The surface our binder covers is a patchwork of helices and loops, with exposed aromatic side chains, scattered charges and a glycine-rich turn. It belongs to a NadR/Ttd14 AAA domain-containing protein from Cytophagales, and our sequence may represent just one domain. Every structure and outcome here is computed, and none is measured at the bench.

Here is the target: MPLYIISGGPGAGKTTLLGALRAAGFAGADEVSRQLIQEQVALGSSRVPWRDLAGFAELALARMVADYEAAVQRGGVTFFDRGLPDIVAYLEVAGLPVPAACYAAVDAHPYQPLVFLAPPWAEIYVNDAERWQTFAEATALHGVLRRIYQRLGFAVLELPKTPVAARVAFVRAAAGL

And here is the starting design, a helical minibinder of 63 residues: MDDLDDLLDELKEEYKDDEDIRRDFRNGRLFFLFFDDPEDRRAFLAYLERFFEKIRRRRRRRR

Co-folded model of the target and the binder:
Amino acid sequence: MPLYIISGGPGAGKTTLLGALRAAGFAGADEVSRQLIQEQVALGSSRVPWRDLAGFAELALARMVADYEAAVQRGGVTFFDRGLPDIVAYLEVAGLPVPAACYAAVDAHPYQPLVFLAPPWAEIYVNDAERWQTFAEATALHGVLRRIYQRLGFAVLELPKTPVAARVAFVRAAAGL
Amino acid sequence: MDDLDDLLDELKEEYKDDEDIRRDFRNGRLFFLFFDDPEDRRAFLAYLERFFEKIRRRRRRRR
């Protein structure tokens, strides 16, 4: 199944790359967190990251499984804006235990073993909440994502720090597309 | 200089002994690291601000 994950932290250009891959004709699966947060806020639910991250992670897991299954049914190449392994990262960064169900979902929903990881780079890093996070924190998150994906059996391929057209070419070459 | 930073500083001091509120701030801030798109980051910060302002108003009413 040609189902690929693209992951990365802030200041990495992931959203721009995924847009360019869609413009090149590849199917995409959107990052789930924004929609989930909007839905929970509208419901008055406590299952948002800043109140119940473990409960939010359960919602993210269910939504990502549904998106995975939809991509299998659709067939063809799909690029995922994050995947089930990123939920492990959400929980570990917060110092929370990772449920066995989360690991079971990763095992039951195999992506291509090559993951594309967008590193932060200083020239495009936008610190729109400068007192909230820094480039150093973005770099540390990149390391955490790399370690988690490697631990889960992925071969991590770091995206080059180049304009988006060259990144698309890199992804296509690496994936044989 | 950012109104969000001022709010967070105020809540940090006002609720420094409330472990649940401090945990919630930390988790929100850490999860923010996973957003790449500046528009999404701005929207998320706005939700966070409204959430904690709602908590502050509720505590004032219950005193």
């Amino acid at each position: 199944m040609p189902l690929y994950i693209i992951s990365g932290g802030p200041g990495a250009g992931k959203t721009t790359l995924l847009g360019a891959l869609r413009a090149a004709g590849f199917a995409g699966a959107d990052e789930v967190s924004r929609q989930l947060i909007q839905e929970q806020v509208a419901l008055g639910s406590s299952r948002v990251p800043w109140r119940d991250l473990a409960g939010f992670a359960e919602l993210a897991l269910a939504r990502m499984v549904a998106d995975y299954e939809a991509a299998v049914q659709r067939g063809g190449v799909t690029f995922f804006d994050r995947g089930l392994p990123d939920i492990v990262a959400y929980l570990e960064v917060a110092g929370l235990p990772v449920p066995a169900a989360c690991y079971a979902a990763v095992d039951a929903h195999p992506y291509q073993p090559l993951v594309f990881l967008a590193p932060p780079w200083a020239e495009i890093y936008v610190n729109d909440a400068e007192r909230w996070q820094t480039f150093a924190e973005a770099t540390a998150l990149h390391g955490v994502l790399r370690r988690i994906y490697q631990r889960l059996g992925f071969a991590v391929l770091e995206l080059p720090k180049t304009p988006v057209a060259a990144r698309v070419a890199f992804v296509r070459a690496a994936a044989g597309l | 200089m950012d109104d969000l930073d001022d709010l967070l500083d105020e809540l940090k001091e006002e609720y420094k002994d409330d472990e649940d509120i401090r945990r919630d701030f930390r988790n929100g801030r850490l999860f923010f690291l996973f957003f790449d798109d500046p528009e999404d980051r701005r929207a998320f910060l706005a939700y966070l601000e409204r959430f904690f302002e709602k908590i502050r108003r509720r505590r004032r009413r219950r005193r």

We compare each mutant with the parent sequence, meaning the best design up to that point. Substitutions always refer to the binder.

## Mutant 1: positions 26 and 34

We begin in helix 2 with p.Arg26Gln + p.Phe34Met. Arg26 only grazes the target's Ala94. Phe34 nestles among target residues Arg82, Ala89, Tyr90, Val93, Leu141 and Leu145, and its backbone hydrogen-bonds to Arg82.

Predicted binding is weaker, and the mutant cannot be placed reliably on the target. Losing the ring from that largely hydrophobic pocket is the natural suspect, but this pair cannot tell us which substitution matters.

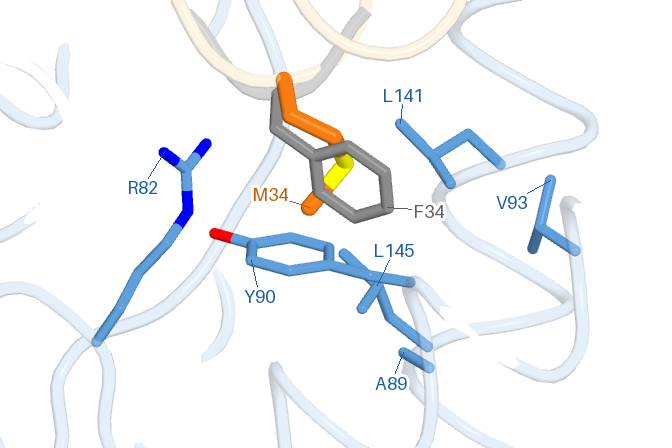
Here p.Phe34Met is shown with target Arg82, Tyr90, Val93 and Leu141, with the old side chain gray, the new one orange and the target's residues blue. Each close-up shows one of several predicted models, with close polar atoms joined by dashes; some don't hold up in repeat predictions, and the text doesn't count them.

## Mutant 2: position 34

Now take p.Phe34Met alone, replacing the same ring beside the target's Tyr90 and Val93.

This mutant underperforms in silico, again with an uncertain placement. So the methionine is enough to do harm. It is hydrophobic too, but a slender, flexible chain probably fills this pocket less well than a broad, rigid ring.

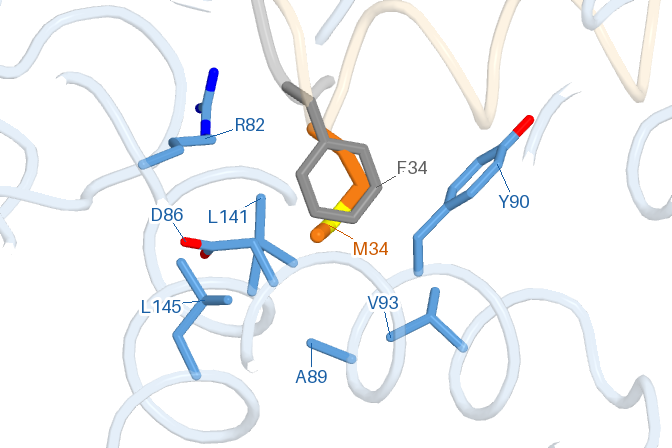
The p.Phe34Met site is drawn among target Arg82, Asp86, Ala89, Tyr90 and Val93.

## Mutant 3: position 36

In the loop after helix 2, we have p.Asp36Gln. The aspartate hydrogen-bonds to the backbone of the target's Gly11, in the glycine-rich turn.

Predicted affinity falls, and no dependable complex emerges. Turns like this often cradle negative groups with their backbone NH groups, so a short carboxylate plausibly fits better than a longer, neutral amide.

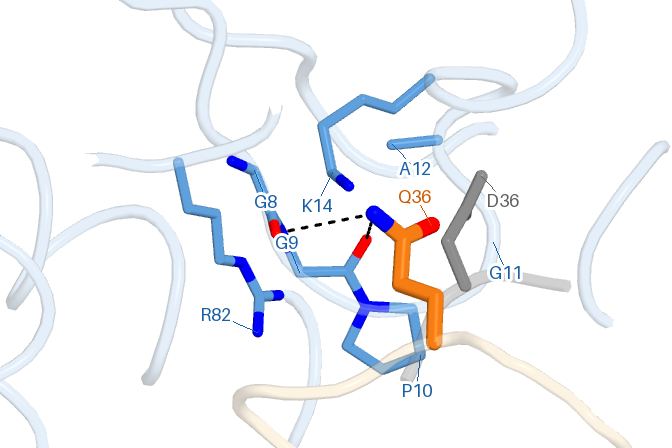
We see p.Asp36Gln beside target Gly9, Pro10, Gly11, Ala12 and Lys14.

## Mutant 4: positions 27 and 34

Next comes p.Asn27Asp + p.Phe34Met. Asn27, in helix 2, brushes the target's Pro49, Leu53 and Ala94, while Phe34 occupies the pocket we have met.

Predicted binding is much weaker, with the binding mode unresolved. The drop exceeds that for Met34 alone, suggesting that Asp27 adds a cost, perhaps by bringing a charge to a nonpolar patch.

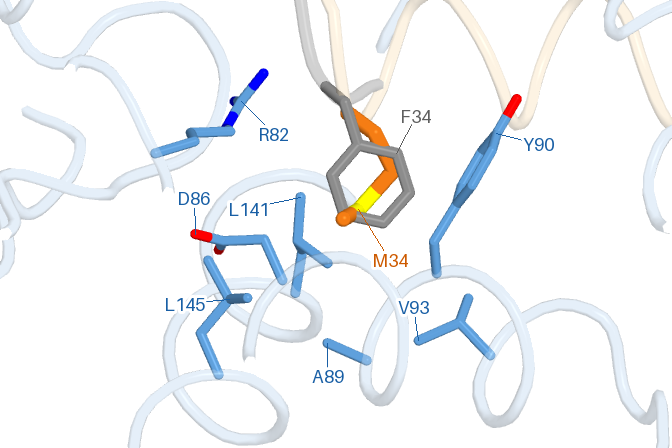
This view shows p.Phe34Met with target Arg82, Tyr90, Leu141 and Leu145.

## Mutant 5: positions 36 and 51

Consider p.Asp36Phe + p.Phe51Leu. Asp36 makes the hydrogen bond to target Gly11, and Phe51, in helix 3, rests against the target's Trp50 and Arg51.

The pair underperforms in silico, and we have no trustworthy new contacts to inspect. Phenylalanine's side chain cannot replace the aspartate's hydrogen bond, and leucine offers tryptophan no aromatic face. Either could explain the result.

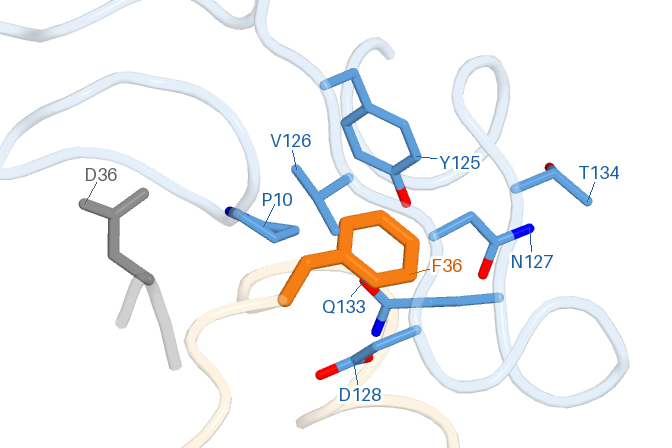
With the mutant laid onto the parent's pose, p.Asp36Phe appears near target Pro10, Tyr125, Asp128 and Gln133.

## Mutant 6: position 47

The substitution p.Tyr47Phe removes a single hydroxyl from helix 3. The tyrosine lies against the target's Ile37, Val41 and Trp50.

Predicted affinity drops, and the binder's position becomes uncertain. The parent shows no hydrogen bond from this hydroxyl to the target, so the contacts leave the result unexplained.

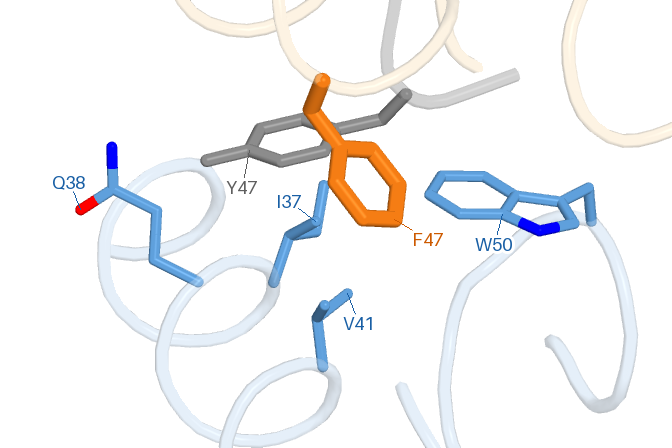
Target Ile37, Gln38, Val41 and Trp50 surround p.Tyr47Phe.

## Mutant 7: positions 27 and 41

Here we have p.Asn27Phe + p.Arg41Asn. Asn27 skims target Pro49, Leu53 and Ala94, and Arg41, in helix 3, makes only glancing contact with target Asp128.

The result is weaker predicted binding, without a well-defined complex. The ring may fit poorly at position 27, or the binder may miss a positive charge near Asp128. We cannot separate the two.

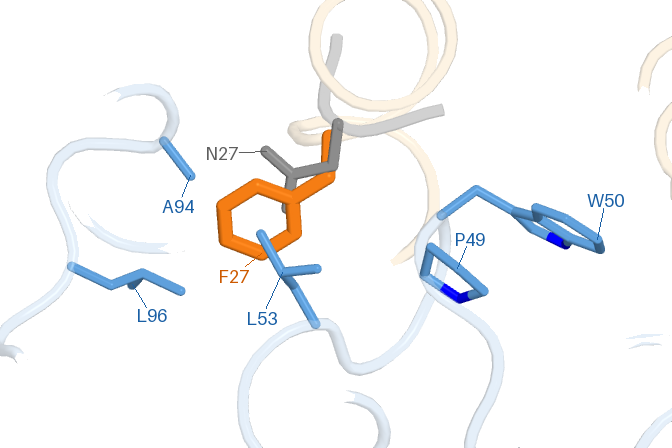
The p.Asn27Phe substitution is shown with target Pro49, Trp50, Leu53, Ala94 and Leu96.

## Mutant 8: position 31

Back in helix 2, we turn to p.Phe31Asp. This ring sits among the target's Ser33, Pro49, Leu53, Phe56 and Tyr90.

Predicted affinity falls sharply, and no convincing arrangement of the two proteins remains. The likely cost is twofold: a hydrophobic hollow loses its filling, and a carboxylate would have to shed water to enter it.

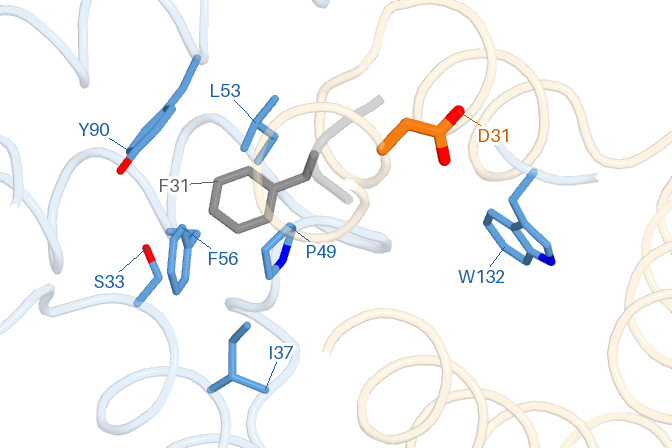
Overlaid on the parent's pose, p.Phe31Asp is drawn with target Ser33, Pro49, Leu53, Phe56 and Tyr90.

## Mutant 9: position 48

Now look at p.Leu48Met, in helix 3, where the leucine leans on the target's Trp50.

This mutant outperforms its parent in silico by a wide margin. Met48 keeps the Trp50 contact and also reaches target Trp132. Elsewhere, the binder's Phe25 now meets Trp132, and its Phe52 meets Trp50. A longer, unbranched side chain seems able to span the two tryptophans and let its neighbors settle against them. Met48 joins the parent sequence.

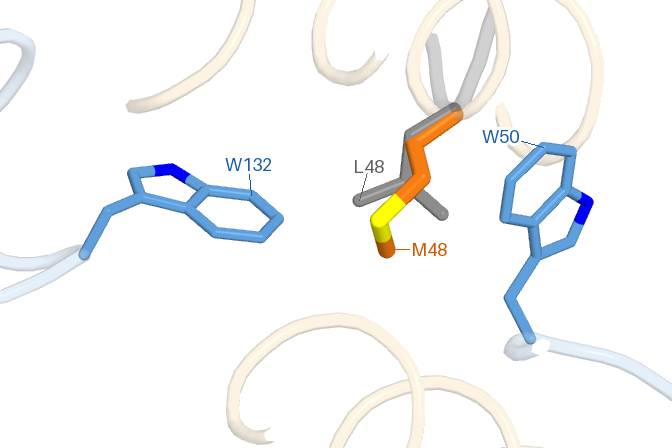
Here p.Leu48Met appears with target Trp50 and Trp132.

## Mutant 10: positions 37 and 39

On this new parent, we make p.Asp37Ser + p.Glu39Ile. Asp37, in the loop, touches the target's Thr15, whereas Glu39, in helix 3, has no consistent partner on the target.

Predicted binding is far weaker, and the docking is unreliable. Removing these negative charges might disturb the loop or the start of the helix, but the contacts give no clear explanation.

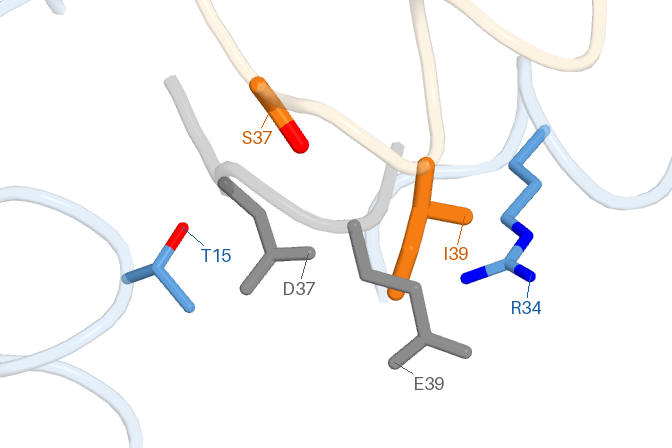
The p.Asp37Ser + p.Glu39Ile mutant is laid onto the parent's pose, beside target Thr15 and Arg34.

## Mutant 11: positions 32 and 35

Take p.Phe32Pro + p.Phe35Leu. Phe32, in helix 2, lies against the target's Trp132 and Gln133, and Phe35, in the loop, against its Ser33.

We see a steep fall in predicted affinity and no settled binding mode. Both rings are gone, and proline, lacking a backbone NH, may distort the helix that presents Phe31 and Phe34. How much each substitution contributes is unknown.

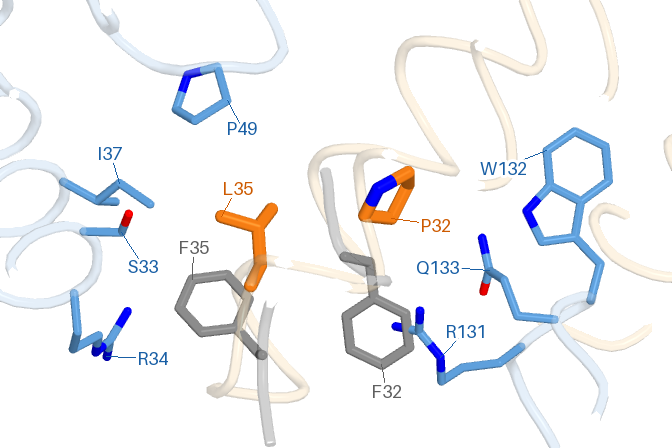
Both p.Phe32Pro and p.Phe35Leu are shown, with target Ser33, Arg34, Trp132 and Gln133.

## Mutant 12: position 25

Next is p.Phe25Ile, in helix 2, replacing a ring that rests on the target's Trp132.

It underperforms badly in silico. Ile25 makes no lasting target contact, and the interface shifts. The binder's Phe31 loses target Leu53, Phe32 trades Gln133 for Trp50, and Asp36 loses a hydrogen bond to the backbone of Lys14. Binder Phe35 and Arg41 pick up target Glu31 and Glu130, respectively. In this parent, the ring apparently helps hold the binder in register.

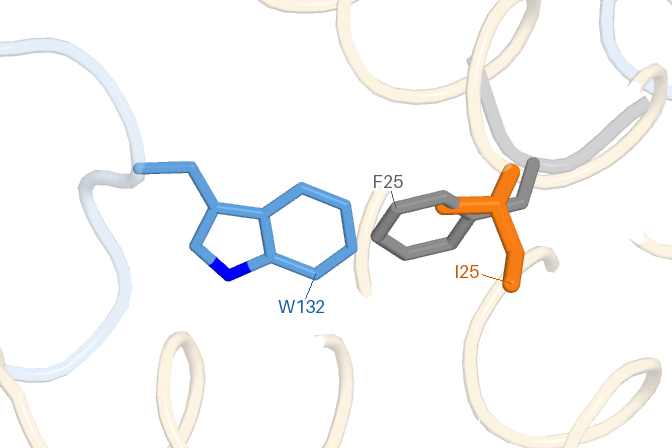
We see p.Phe25Ile alongside target Trp132.

## Mutant 13: positions 24 and 51

We move to p.Asp24Asn + p.Phe51Tyr. Asp24, in helix 2, touches the target's Trp50, and Phe51 touches both Trp50 and Arg51.

Predicted binding is stronger. Asn24 now contacts Arg51 as well as Trp50, while Tyr51 keeps the ring's contacts and adds a hydrogen bond to Arg51. A neutral amide may sit more comfortably against tryptophan, and the hydroxyl may help, but neither is tested alone. Both pass into the parent sequence.

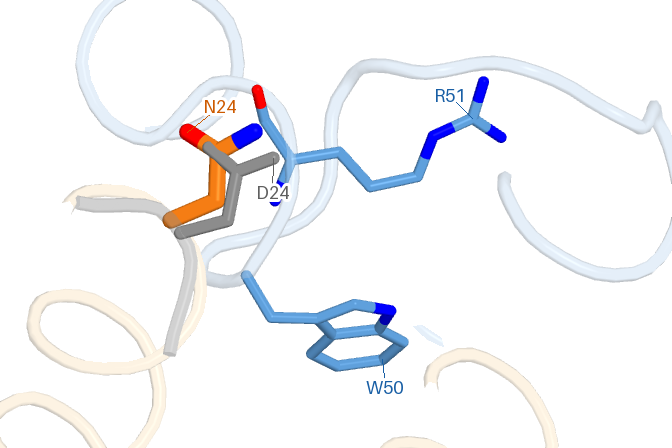
The p.Asp24Asn site is drawn with target Trp50 and Arg51.

## Mutant 14: position 51

With p.Tyr51Trp, we enlarge the ring that lies against target Trp50 and Arg51 and hydrogen-bonds to the latter.

Predicted affinity is essentially unchanged. Trp51 keeps both neighbors but loses the hydrogen bond, and the binder's Tyr47 loses touch with target Gln38. Perhaps the larger ring compensates, or perhaps that bond is worth little. Tyr51 stays.

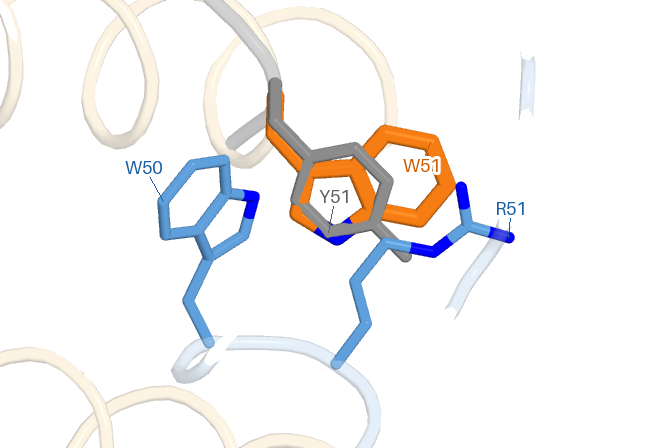
Target Trp50 and Arg51 are shown beside p.Tyr51Trp.

## Mutant 15: position 3

Over in helix 1, p.Asp3Thr replaces a residue with no regular target contact.

The mutant performs about like its parent in silico. Thr3 just grazes the target's Glu130, so this position probably lies too far out to matter much. We keep Asp3.

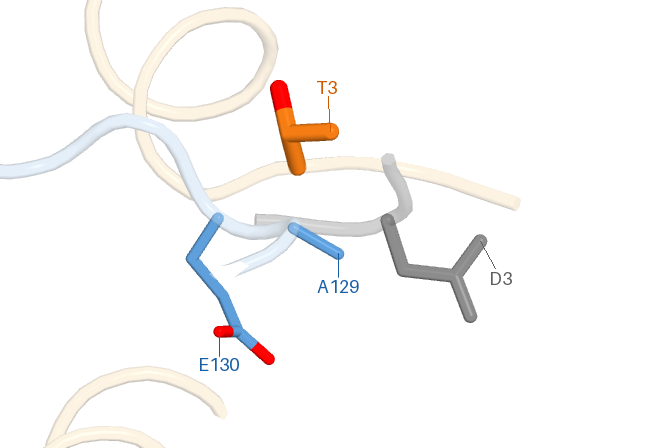
Here p.Asp3Thr is drawn near target Ala129 and Glu130.

## Mutant 16: positions 25 and 27

Now we combine p.Phe25Ile + p.Asn27His. In this parent, Phe25 rests on the target's Trp132, and Asn27 on its Leu53.

Predicted affinity rises, and both substitutions are kept. His27 touches target Leu96 as well as Leu53, while Ile25 again has no stable partner. The binder's Met1 and Leu8 now reach Trp132, and Leu30 gains target Ala94. Binder Arg29 loses a salt bridge to Glu137, and Tyr51 its hydrogen bond to Arg51.

Why is Ile25 acceptable now? Plausibly helix 1 takes over covering Trp132 while histidine extends the contact with the leucines. But the parent has also gained Asn24 and Tyr51 since mutant 12, so we cannot credit His27 alone.

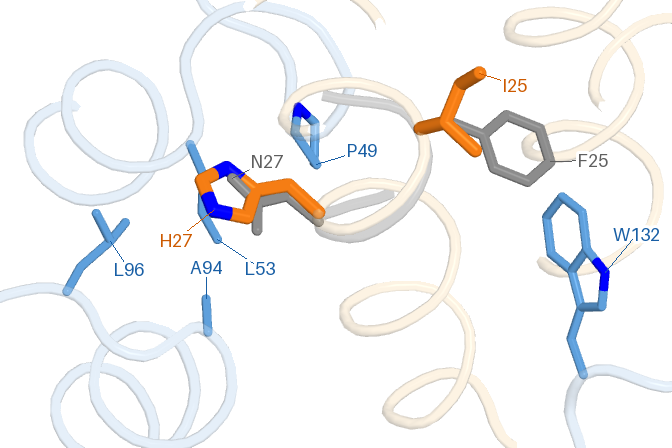
The pair p.Phe25Ile + p.Asn27His appears with target Pro49, Leu53, Ala94, Leu96 and Trp132.

## What this surface asks for

The best design overall is mutant 16, carrying p.Asp24Asn + p.Phe25Ile + p.Asn27His + p.Leu48Met + p.Phe51Tyr. Its interface is modeled with confidence, and its predicted binding is much stronger than the starting design's.

Its sequence is: MDDLDDLLDELKEEYKDDEDIRRNIRHGRLFFLFFDDPEDRRAFLAYMERYFEKIRRRRRRRR

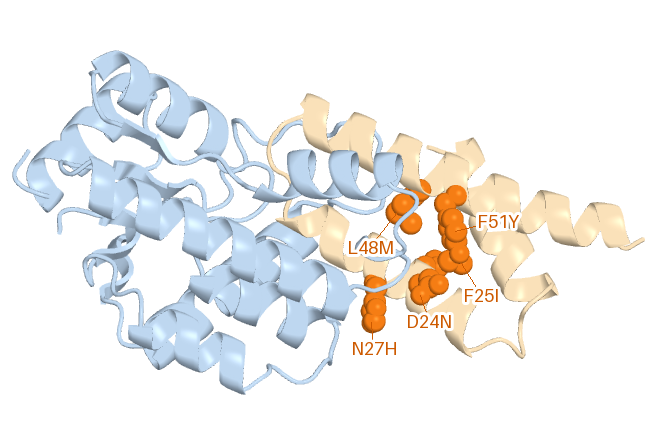
The whole final complex shows the target in pale blue and the binder in pale orange, with orange spheres for side chains that differ from the start.

The predictions favor phenylalanines at binder positions 31 and 34, filling the hydrophobic hollows around target Tyr90. They favor aspartate at 36, which in the final model hydrogen-bonds to the backbone of target Gly11, Ala12, Lys14 and Thr15. They also favor covering the target's Trp50 and Trp132, with a flexible methionine at binder position 48 reaching both, tyrosine at 47, and tyrosine or tryptophan at 51. Asn24 and His27 suit the edges, although each is supported only as part of a pair.

They disfavor negative charge at 31 and probably at 27, methionine at 34, glutamine at 36, and losing the hydroxyl at 47. Paired substitutions also counsel caution with Phe32, Phe35, Asp37 and Glu39. And they favor giving up Phe25 only in a suitable context, apparently one where other side chains take its place against the target's Trp132.